# Substitutions in an antibody Fv against an OmpH family protein

The target is an OmpH family outer membrane protein from Gemmatimonadota: MRRKLMLLAGLALAANGGVVAQEGPPRPPPAQQQAQQMQRMQEMNQQMERLAMRMQETNRWMEQNRSQQQFREIGRQMEQACDRVREMQRQMEQIQKSPDMLKDQNQEREQKRLQEFDKLQERLRTMTREMEQANESLRVLIGQP

The starting Fv, with its heavy chain (HC) and light chain (LC) each numbered sequentially, is: VH: QVQLQESGAEVMKPGASVKISCKATGYTFTDFFMEWMKQRPGGGLEYIGEIFPDNGLTYYNEKFKGKATFTADTSSNTAYMQLSSLTSEDSAVYYCARDLGYFDYWGQGTTLTVSS VL: DIELTQSPATLSVTPGDSVSLSCRASQSIDDKLHWYQQKSHEPPRLLIKYAIELNSGIPSRFSGSGSGTDFTLSINSVETEDFGMYFCGQKRGGKATFGGGTKLEIK

Structure prediction before any mutation:
Amino acid sequence: MRRKLMLLAGLALAANGGVVAQEGPPRPPPAQQQAQQMQRMQEMNQQMERLAMRMQETNRWMEQNRSQQQFREIGRQMEQACDRVREMQRQMEQIQKSPDMLKDQNQEREQKRLQEFDKLQERLRTMTREMEQANESLRVLIGQP
Amino acid sequence: QVQLQESGAEVMKPGASVKISCKATGYTFTDFFMEWMKQRPGGGLEYIGEIFPDNGLTYYNEKFKGKATFTADTSSNTAYMQLSSLTSEDSAVYYCARDLGYFDYWGQGTTLTVSS
Amino acid sequence: DIELTQSPATLSVTPGDSVSLSCRASQSIDDKLHWYQQKSHEPPRLLIKYAIELNSGIPSRFSGSGSGTDFTLSINSVETEDFGMYFCGQKRGGKATFGGGTKLEIK
């Protein structure tokens, strides 16, 4: 019963999208998966660009209003951290554009690599949200309107 | 489709002031710095400064402090640069551009001629 | 301020030639160098961002390389529409600076 159910879950979804999402289920065709990943990458790039502009704005504000040196250093370090995440995002984009970087002849290993790539992308998005919140806290601390 | 549309060419006398506009379409105007550059004939590009339209925060290259003044009107998605006390050294093409750490979209340029 | 020095000032070539343009920064800017093309009577156009990344819509005959202080723009098999001015630019610390430009002209 269990083995039969797991096999049905894995097989039923190869071409038509899933009835059951079990370990090893069929995934969308590789071209559709790549298109979805590219859209997520573009959305992530836009989010990072907006964050970078808000951090630059905060740092400009601190310079003009002569905020305490410690706050200006925090802002500078936050901008550098944002640059590092943007660099990681650019590397993720290069990996996605390489047709063989995530391929594996073993289908289970290939699916695992695709899953871990998606998880890494989501974790970078979470880091970006936390950095946005950190910049908002800094704005409050320095009295920026 | 992102587009930056600048106001038309200006011919001015020394000592006058001029206001150049840059209308943004195709993106959220308040999310990005708007940049201003100067280019003399046959010359390179020179950075004037920037404005953040959301709150009007400005930065000016020291060379242009007192010369250039930036404003933005978020109801019309238009950035403005005013140049004061014009001299022949102000004759140039002036560009607005959108900033993402690099300048991905540029206005068509506004030619300013200052002559007696 | 970060100074960008471009060389050569002028490149005279025949369509079909391959060329390289140099940009040197006065201090490290990591990968934060961008290349712009400006044809006669036109605004600058972004070609390459972050030293190596081709901007959307730019032909693949353009490529960039380098990091730190030394950067190169390469054009493989120059076409007639490629003649014009090329500028490198950077905006570290919020103040933009540009190189003096390289004029690519027909021999």
């Amino acid at each position: 019963m269990r083995r039969k159910l797991m096999l049905l879950a894995g097989l039923a979804l190869a071409a038509n999208g899933g009835v059951v999402a079990q370990e090893g289920p069929p995934r969308p065709p590789p071209a559709q998966q790549q298109a979805q990943q590219m859209q997520r990458m573009q959305e992530m790039n836009q989010q990072m660009e907006r964050l970078a502009m808000r951090m630059q704005e905060t740092n400009r504000w601190m310079e003009q209003n002569r905020s305490q040196q410690q706050f200006r250093e925090i802002g500078r370090q936050m901008e550098q951290a944002c640059d590092r995440v943007r660099e990681m995002q650019r590397q993720m984009e290069q990996i996605q554009k390489s047709p063989d970087m995530l391929k594996d002849q073993n289908q289970e290993r290939e699916q695992k690599r695709l899953q871990e790539f998606d998880k890494l992308q989501e974790r970078l998005r979470t880091m970006t949200r936390e950095m946005e919140q950190a910049n908002e806290s800094l704005r409050v601390l320095i009295g920026q309107p | 489709q992102v587009q930056l549309q600048e106001s038309g060419a200006e011919v001015m006398k020394p000592g006058a002031s001029v206001k150049i506009s840059c209308k943004a379409t195709g993106y959220t105007f308040t999310d990005f710095f708007m940049e201003w550059m100067k280019q003399r004939p046959g010359g390179g590009l020179e950075y004037i400064g920037e404005i953040f339209p959301d709150n009007g925060l400005t930065y000016y290259n020291e060379k242009f402090k007192g010369k250039a003044t930036f404003t933005a009107d978020t109801s019309s998605n238009t950035a403005y640069m005013q140049l004061s006390s014009l001299t022949s050294e102000d004759s140039a093409v002036y560009y607005c551009a959108r900033d993402l750490g690099y300048f991905d979209y540029w206005g068509q340029g506004t030619t300013l001629t200052v002559s007696s | 301020d970060i100074e960008l020095t471009q060389s050569p000032a002028t490149l005279s070539v025949t369509p079909g030639d391959s060329v390289s343009l140099s940009c040197r920064a006065s201090q490290s800017i990591d990968d934060k160098l961008h290349w712009y093309q400006q044809k006669s009577h036109e605004p600058p156009r972004l070609l390459i961002k972050y030293a190596i990344e081709l901007n959307s819509g730019i032909p693949s005959r353009f490529s960039g390389s380098g990091s730190g202080t030394d950067f190169t723009l390469s054009i493989n098999s120059v076409e007639t529409e490629d003649f014009g001015m090329y500028f490198c630019g950077q905006k570290r610390g919020g103040k933009a600076t540009f190189g003096g430009g390289t004029k690519l002209e027909i021999k």

All structures and outcomes here are computational predictions, judged at the binding interface rather than measured.

## Round 1: LC E53D

Carrying LC E53D, the Fv is predicted to bind far worse than the starting design, which remains the incumbent. LC E53, in CDR-L2, lies against target R90 and forms a salt bridge with it. Aspartate keeps the charge but is a methylene shorter, so lost reach may be the problem. The variant has no reliable pose in which to check this.

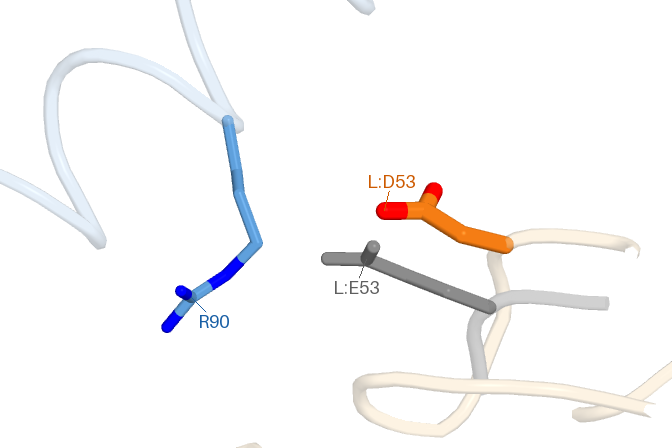
LC E53D near target R90, with the old side chain in gray, the new one in orange and the target in blue. Dashes in these pictures mark polar contacts in a single prediction; the text counts only contacts that most of the models share.

## Round 2: LC D31S

With LC D31S, predicted binding deteriorates versus the incumbent. This CDR-L1 aspartate has mixed surroundings: it pairs with target R90 but sits near the like charge of target E87. Serine would remove both attraction and repulsion. Its placement is uncertain, but the result suggests that the salt bridge is worth more than the repulsion costs.

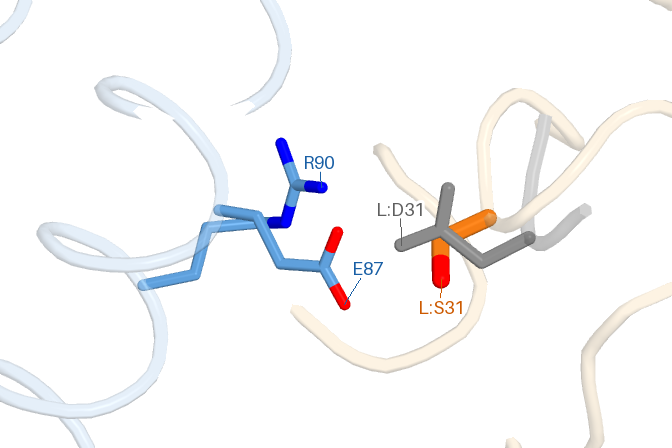
LC D31S with target E87 and R90.

## Round 3: LC E53P

Against the incumbent, LC E53P is predicted to make a poorer binder. Proline offers target R90 neither the long side chain nor the charge of glutamate, and it also restricts the backbone of CDR-L2. Either effect could contribute, and the modelled complex is too uncertain to separate them.

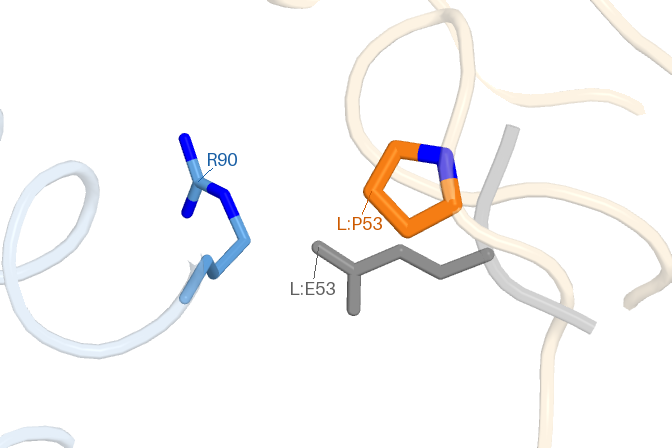
LC E53P beside target R90.

## Round 4: LC E53Q

Variant LC E53Q behaves as a compromised binder in the prediction, so glutamate stays. Glutamine has about the same reach and could still lie along target R90, but a neutral amide cannot form a salt bridge. No dependable pose emerges. A cautious reading is that the charge helps in the context of the starting sequence.

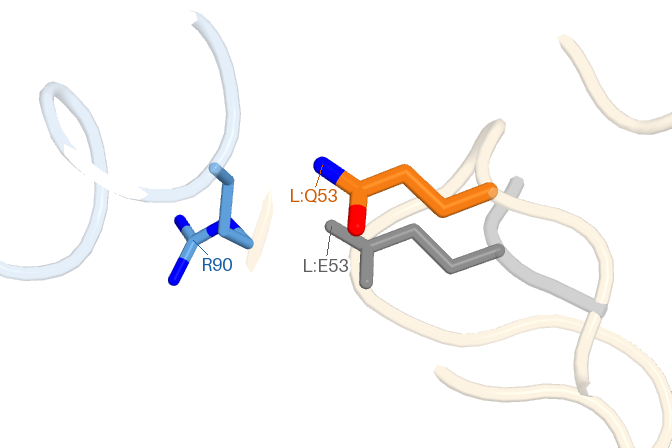
LC E53Q beside target R90.

## Round 5: HC F32L and LC G94A

In the variant with HC F32L and LC G94A, the computed interaction is greatly weakened, and neither substitution is kept. In the incumbent, HC F32 in CDR-H1 rests against target M53, while the backbone of LC G94 in CDR-L3 hydrogen-bonds to target R60.

Leucine gives up the flat aromatic face that suits methionine, and alanine narrows the backbone conformations open to glycine. The variant cannot be placed with confidence, and this round alone cannot apportion the loss.

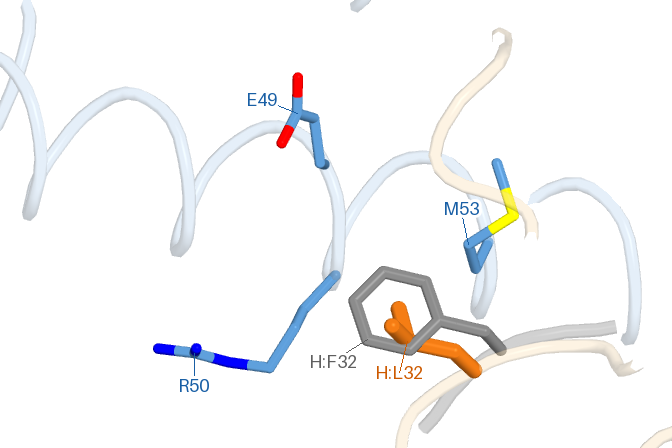
HC F32L with target E49, R50 and M53.

## Round 6: HC F33Y and HC D99E

Carrying HC F33Y and HC D99E, the Fv is expected to bind far worse than the incumbent. HC F33 in CDR-H1 packs against target Q56 and E57, whereas HC D99 in CDR-H3 only grazes target M53 and Q56.

Both substitutions look conservative, but each adds bulk: a hydroxyl on the ring and a methylene in the acid. Crowding near target Q56 is one possibility, though there is no trustworthy pose and neither change is tested alone.

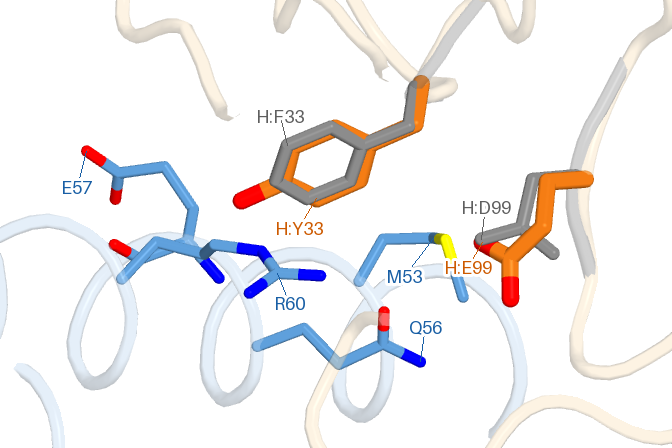
HC F33Y and HC D99E laid onto the incumbent's pose, with target M53, Q56, E57 and R60.

## Round 7: LC G93F and LC K95L

With LC G93F and LC K95L, modelled binding falls below that of the incumbent. Both original CDR-L3 residues make only marginal contact with target R60. The pair adds hydrophobic bulk and removes a positive charge, and the resulting complex is poorly defined. The contacts do not explain this loss.

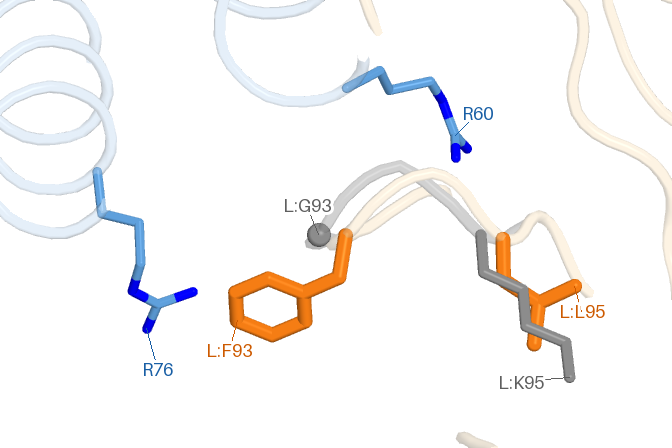
LC G93F and LC K95L with target R60 and R76.

## Round 8: HC D31K

Against the incumbent, HC D31K is predicted to leave a much poorer binder. HC D31 in CDR-H1 sits against target R50 and forms a salt bridge with target R54. Lysine reverses the charge beside these arginines, so attraction probably turns into repulsion. That inference rests on the incumbent's structure, because the variant settles into no convincing pose.

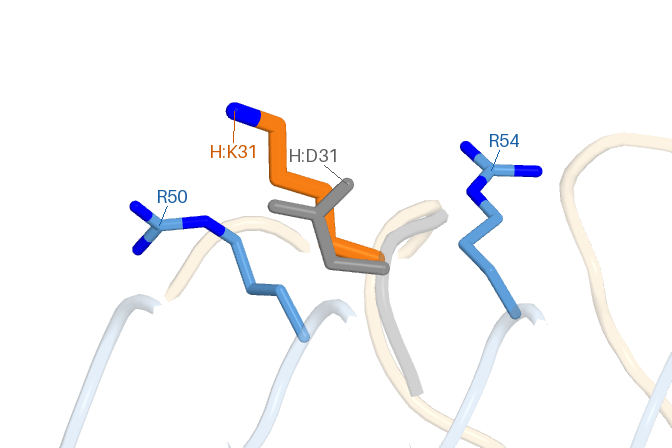
HC D31K laid onto the incumbent's pose, with target R50 and R54.

## Round 9: HC F52W

Variant HC F52W is modelled as a severely compromised binder, and the starting design is still the incumbent. HC F52 in CDR-H2 lies against target R54 and E57, whose side chains offer a ring some aliphatic surface behind their charged tips. Tryptophan is also aromatic, but its larger indole may not fit that close to the helix. Where it would sit is unresolved.

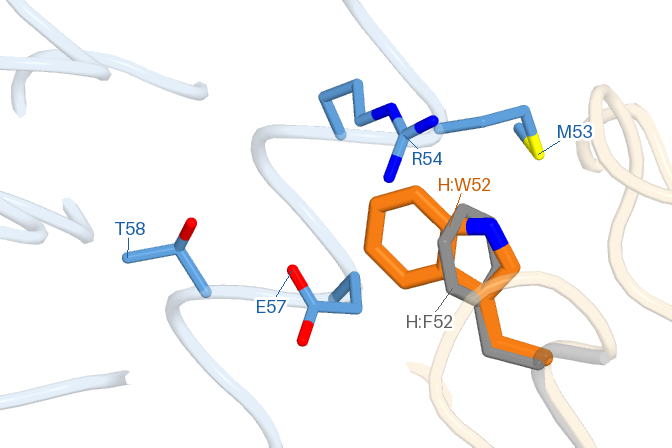
HC F52W laid onto the incumbent's pose, with target M53, R54, E57 and T58.

## Round 10: LC E53Q and LC G93V

In the variant with LC E53Q and LC G93V, the predicted interaction is roughly preserved, and the incumbent stays. LC Q53 still lies against target R90 but loses the salt bridge. LC V93, like the glycine before it, only brushes target R60, while HC F33 gains contact with target M53.

Since LC E53Q alone is unfavorable in round 4, valine appears to compensate, perhaps by influencing how the Fv sits. The salt bridge from LC E53 therefore seems dispensable in some backgrounds.

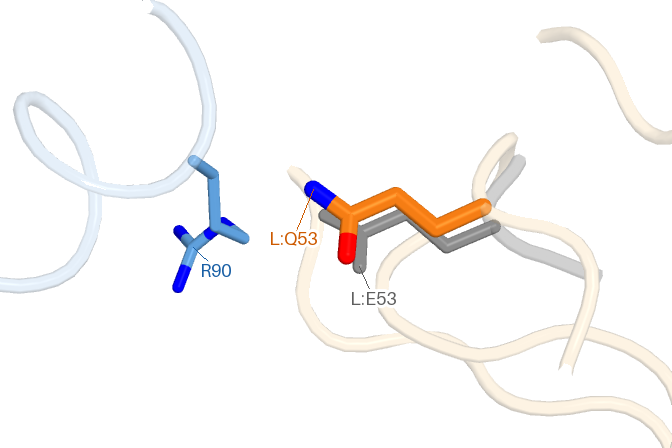
LC E53Q with target R90.

## Round 11: LC G94A

Carrying LC G94A alone, the Fv is predicted to bind worse than the incumbent. The glycine reaches target R60 through a backbone hydrogen bond, which alanine could make in principle. The added methyl may disfavor the required loop shape or crowd it, although no reliable structure confirms this. The loss is smaller than in round 5, suggesting that HC F32L adds a penalty there.

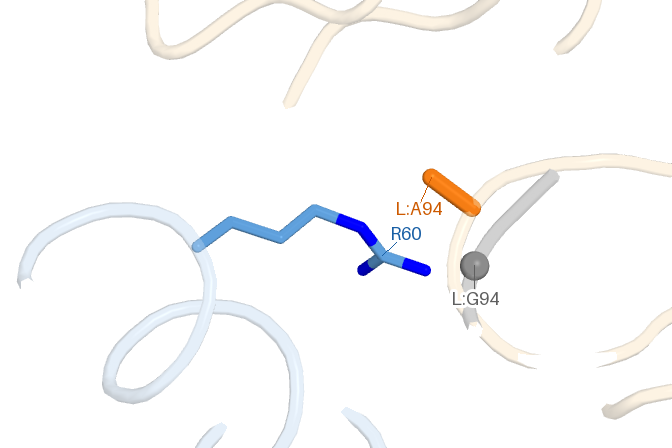
LC G94A near target R60.

## Round 12: HC D99N and LC G93E

With HC D99N and LC G93E, predicted binding improves, and the pair is carried forward in the new incumbent. Where HC D99 only skims target M53 and Q56, HC N99 packs against target M53. LC E93 makes no persistent target contact, losing the glycine's faint one with target R60.

A neutral amide is plausibly easier to seat beside methionine than a carboxylate, which is costly to strip of water. However, LC E93 could act indirectly, so neither substitution can take the credit alone.

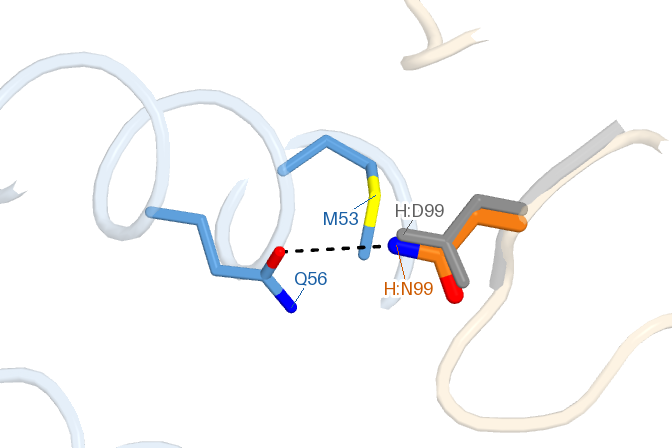
HC D99N with target M53 and Q56.

## Round 13: HC L100T

Against that incumbent, HC L100T is predicted to give a better binder, and it is kept. At this CDR-H3 position, both leucine and threonine contact target E49 and hydrogen-bond through the backbone to target R86. The new contact appears elsewhere, as HC F32 now also meets target E49. A smaller, more polar side chain may suit these charged surroundings and let CDR-H1 settle closer.

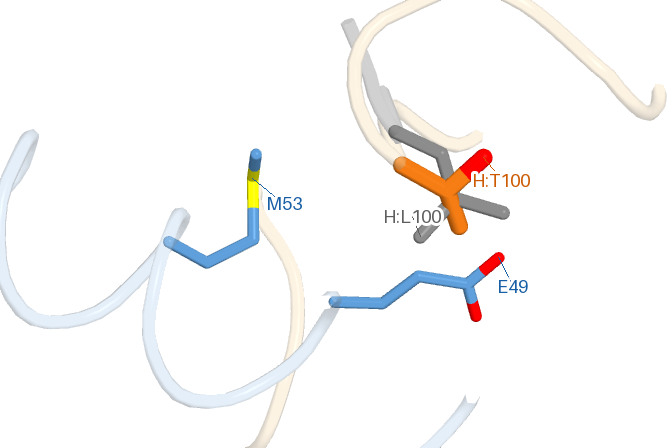
HC L100T with target E49 and M53.

## Round 14: HC N55S

Variant HC N55S behaves as an improved binder in the prediction and becomes the incumbent. Asparagine and serine at this CDR-H2 position both hydrogen-bond to target E57, so the contacts alone do not account for the gain. Serine may simply make the bond with less bulk and less side-chain freedom to lose.

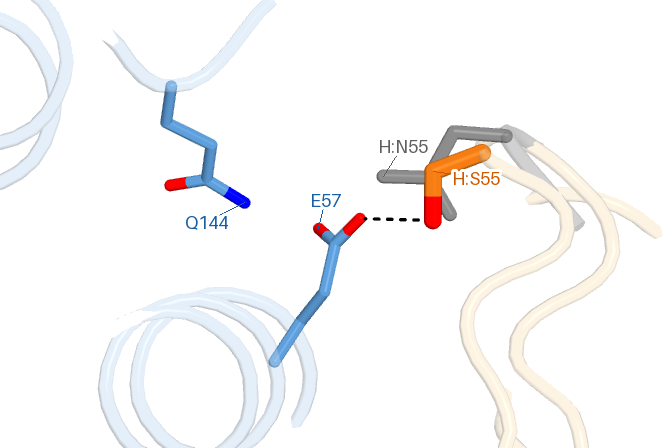
HC N55S with target E57 and Q144.

## What this target wants from a binder

The best design combines HC N55S, HC D99N, HC L100T and LC G93E. It has a confidently modelled interface and is predicted to bind far better than the start.

Its sequence is: VH: QVQLQESGAEVMKPGASVKISCKATGYTFTDFFMEWMKQRPGGGLEYIGEIFPDSGLTYYNEKFKGKATFTADTSSNTAYMQLSSLTSEDSAVYYCARNTGYFDYWGQGTTLTVSS VL: DIELTQSPATLSVTPGDSVSLSCRASQSIDDKLHWYQQKSHEPPRLLIKYAIELNSGIPSRFSGSGSGTDFTLSINSVETEDFGMYFCGQKREGKATFGGGTKLEIK

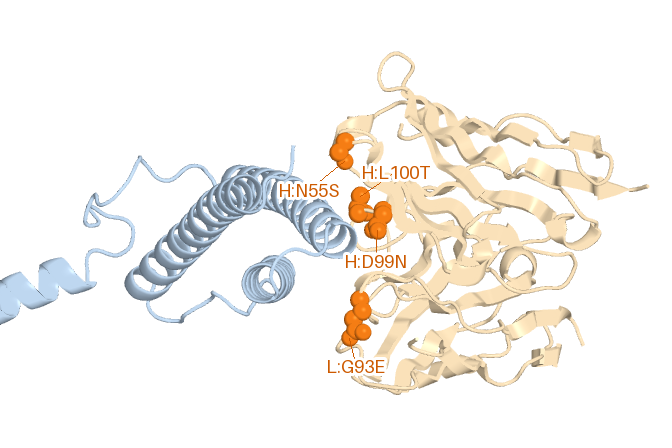
The final complex, with the target in pale blue, the Fv in pale orange and the side chains that differ from the start as orange spheres.

The site is helical and highly charged, and the predictions favor acids facing its arginines. HC D31 and HC D54 pair with target R54, HC E50 with target R60, and LC D31 with target R90. Conversely, LC K32 pairs with target E87. Of these, only the D31 of each chain is probed, and both do better as aspartate.

Around target M53 and E57, the predictions favor keeping phenylalanine at HC 32, 33 and 52, with the most direct evidence at HC 52. Compact, neutral polar residues suit the nearby positions: HC S55 bonding to target E57, HC T100 against target E49 and, tested only alongside LC E93, HC N99 against target M53.

Glycine is favored at LC 94 for its backbone bond to target R60. Glutamate beats each single replacement at LC 53 in the starting background, yet in the final model it no longer pairs with target R90 and sits near the like charge of target E93, so its role seems to depend on context.

The predictions argue against a positive charge at HC 31, a larger ring at HC 52, a shorter acid at LC 53 and an added methyl at LC 94. Even substitutions that look conservative can carry a large predicted cost on this surface.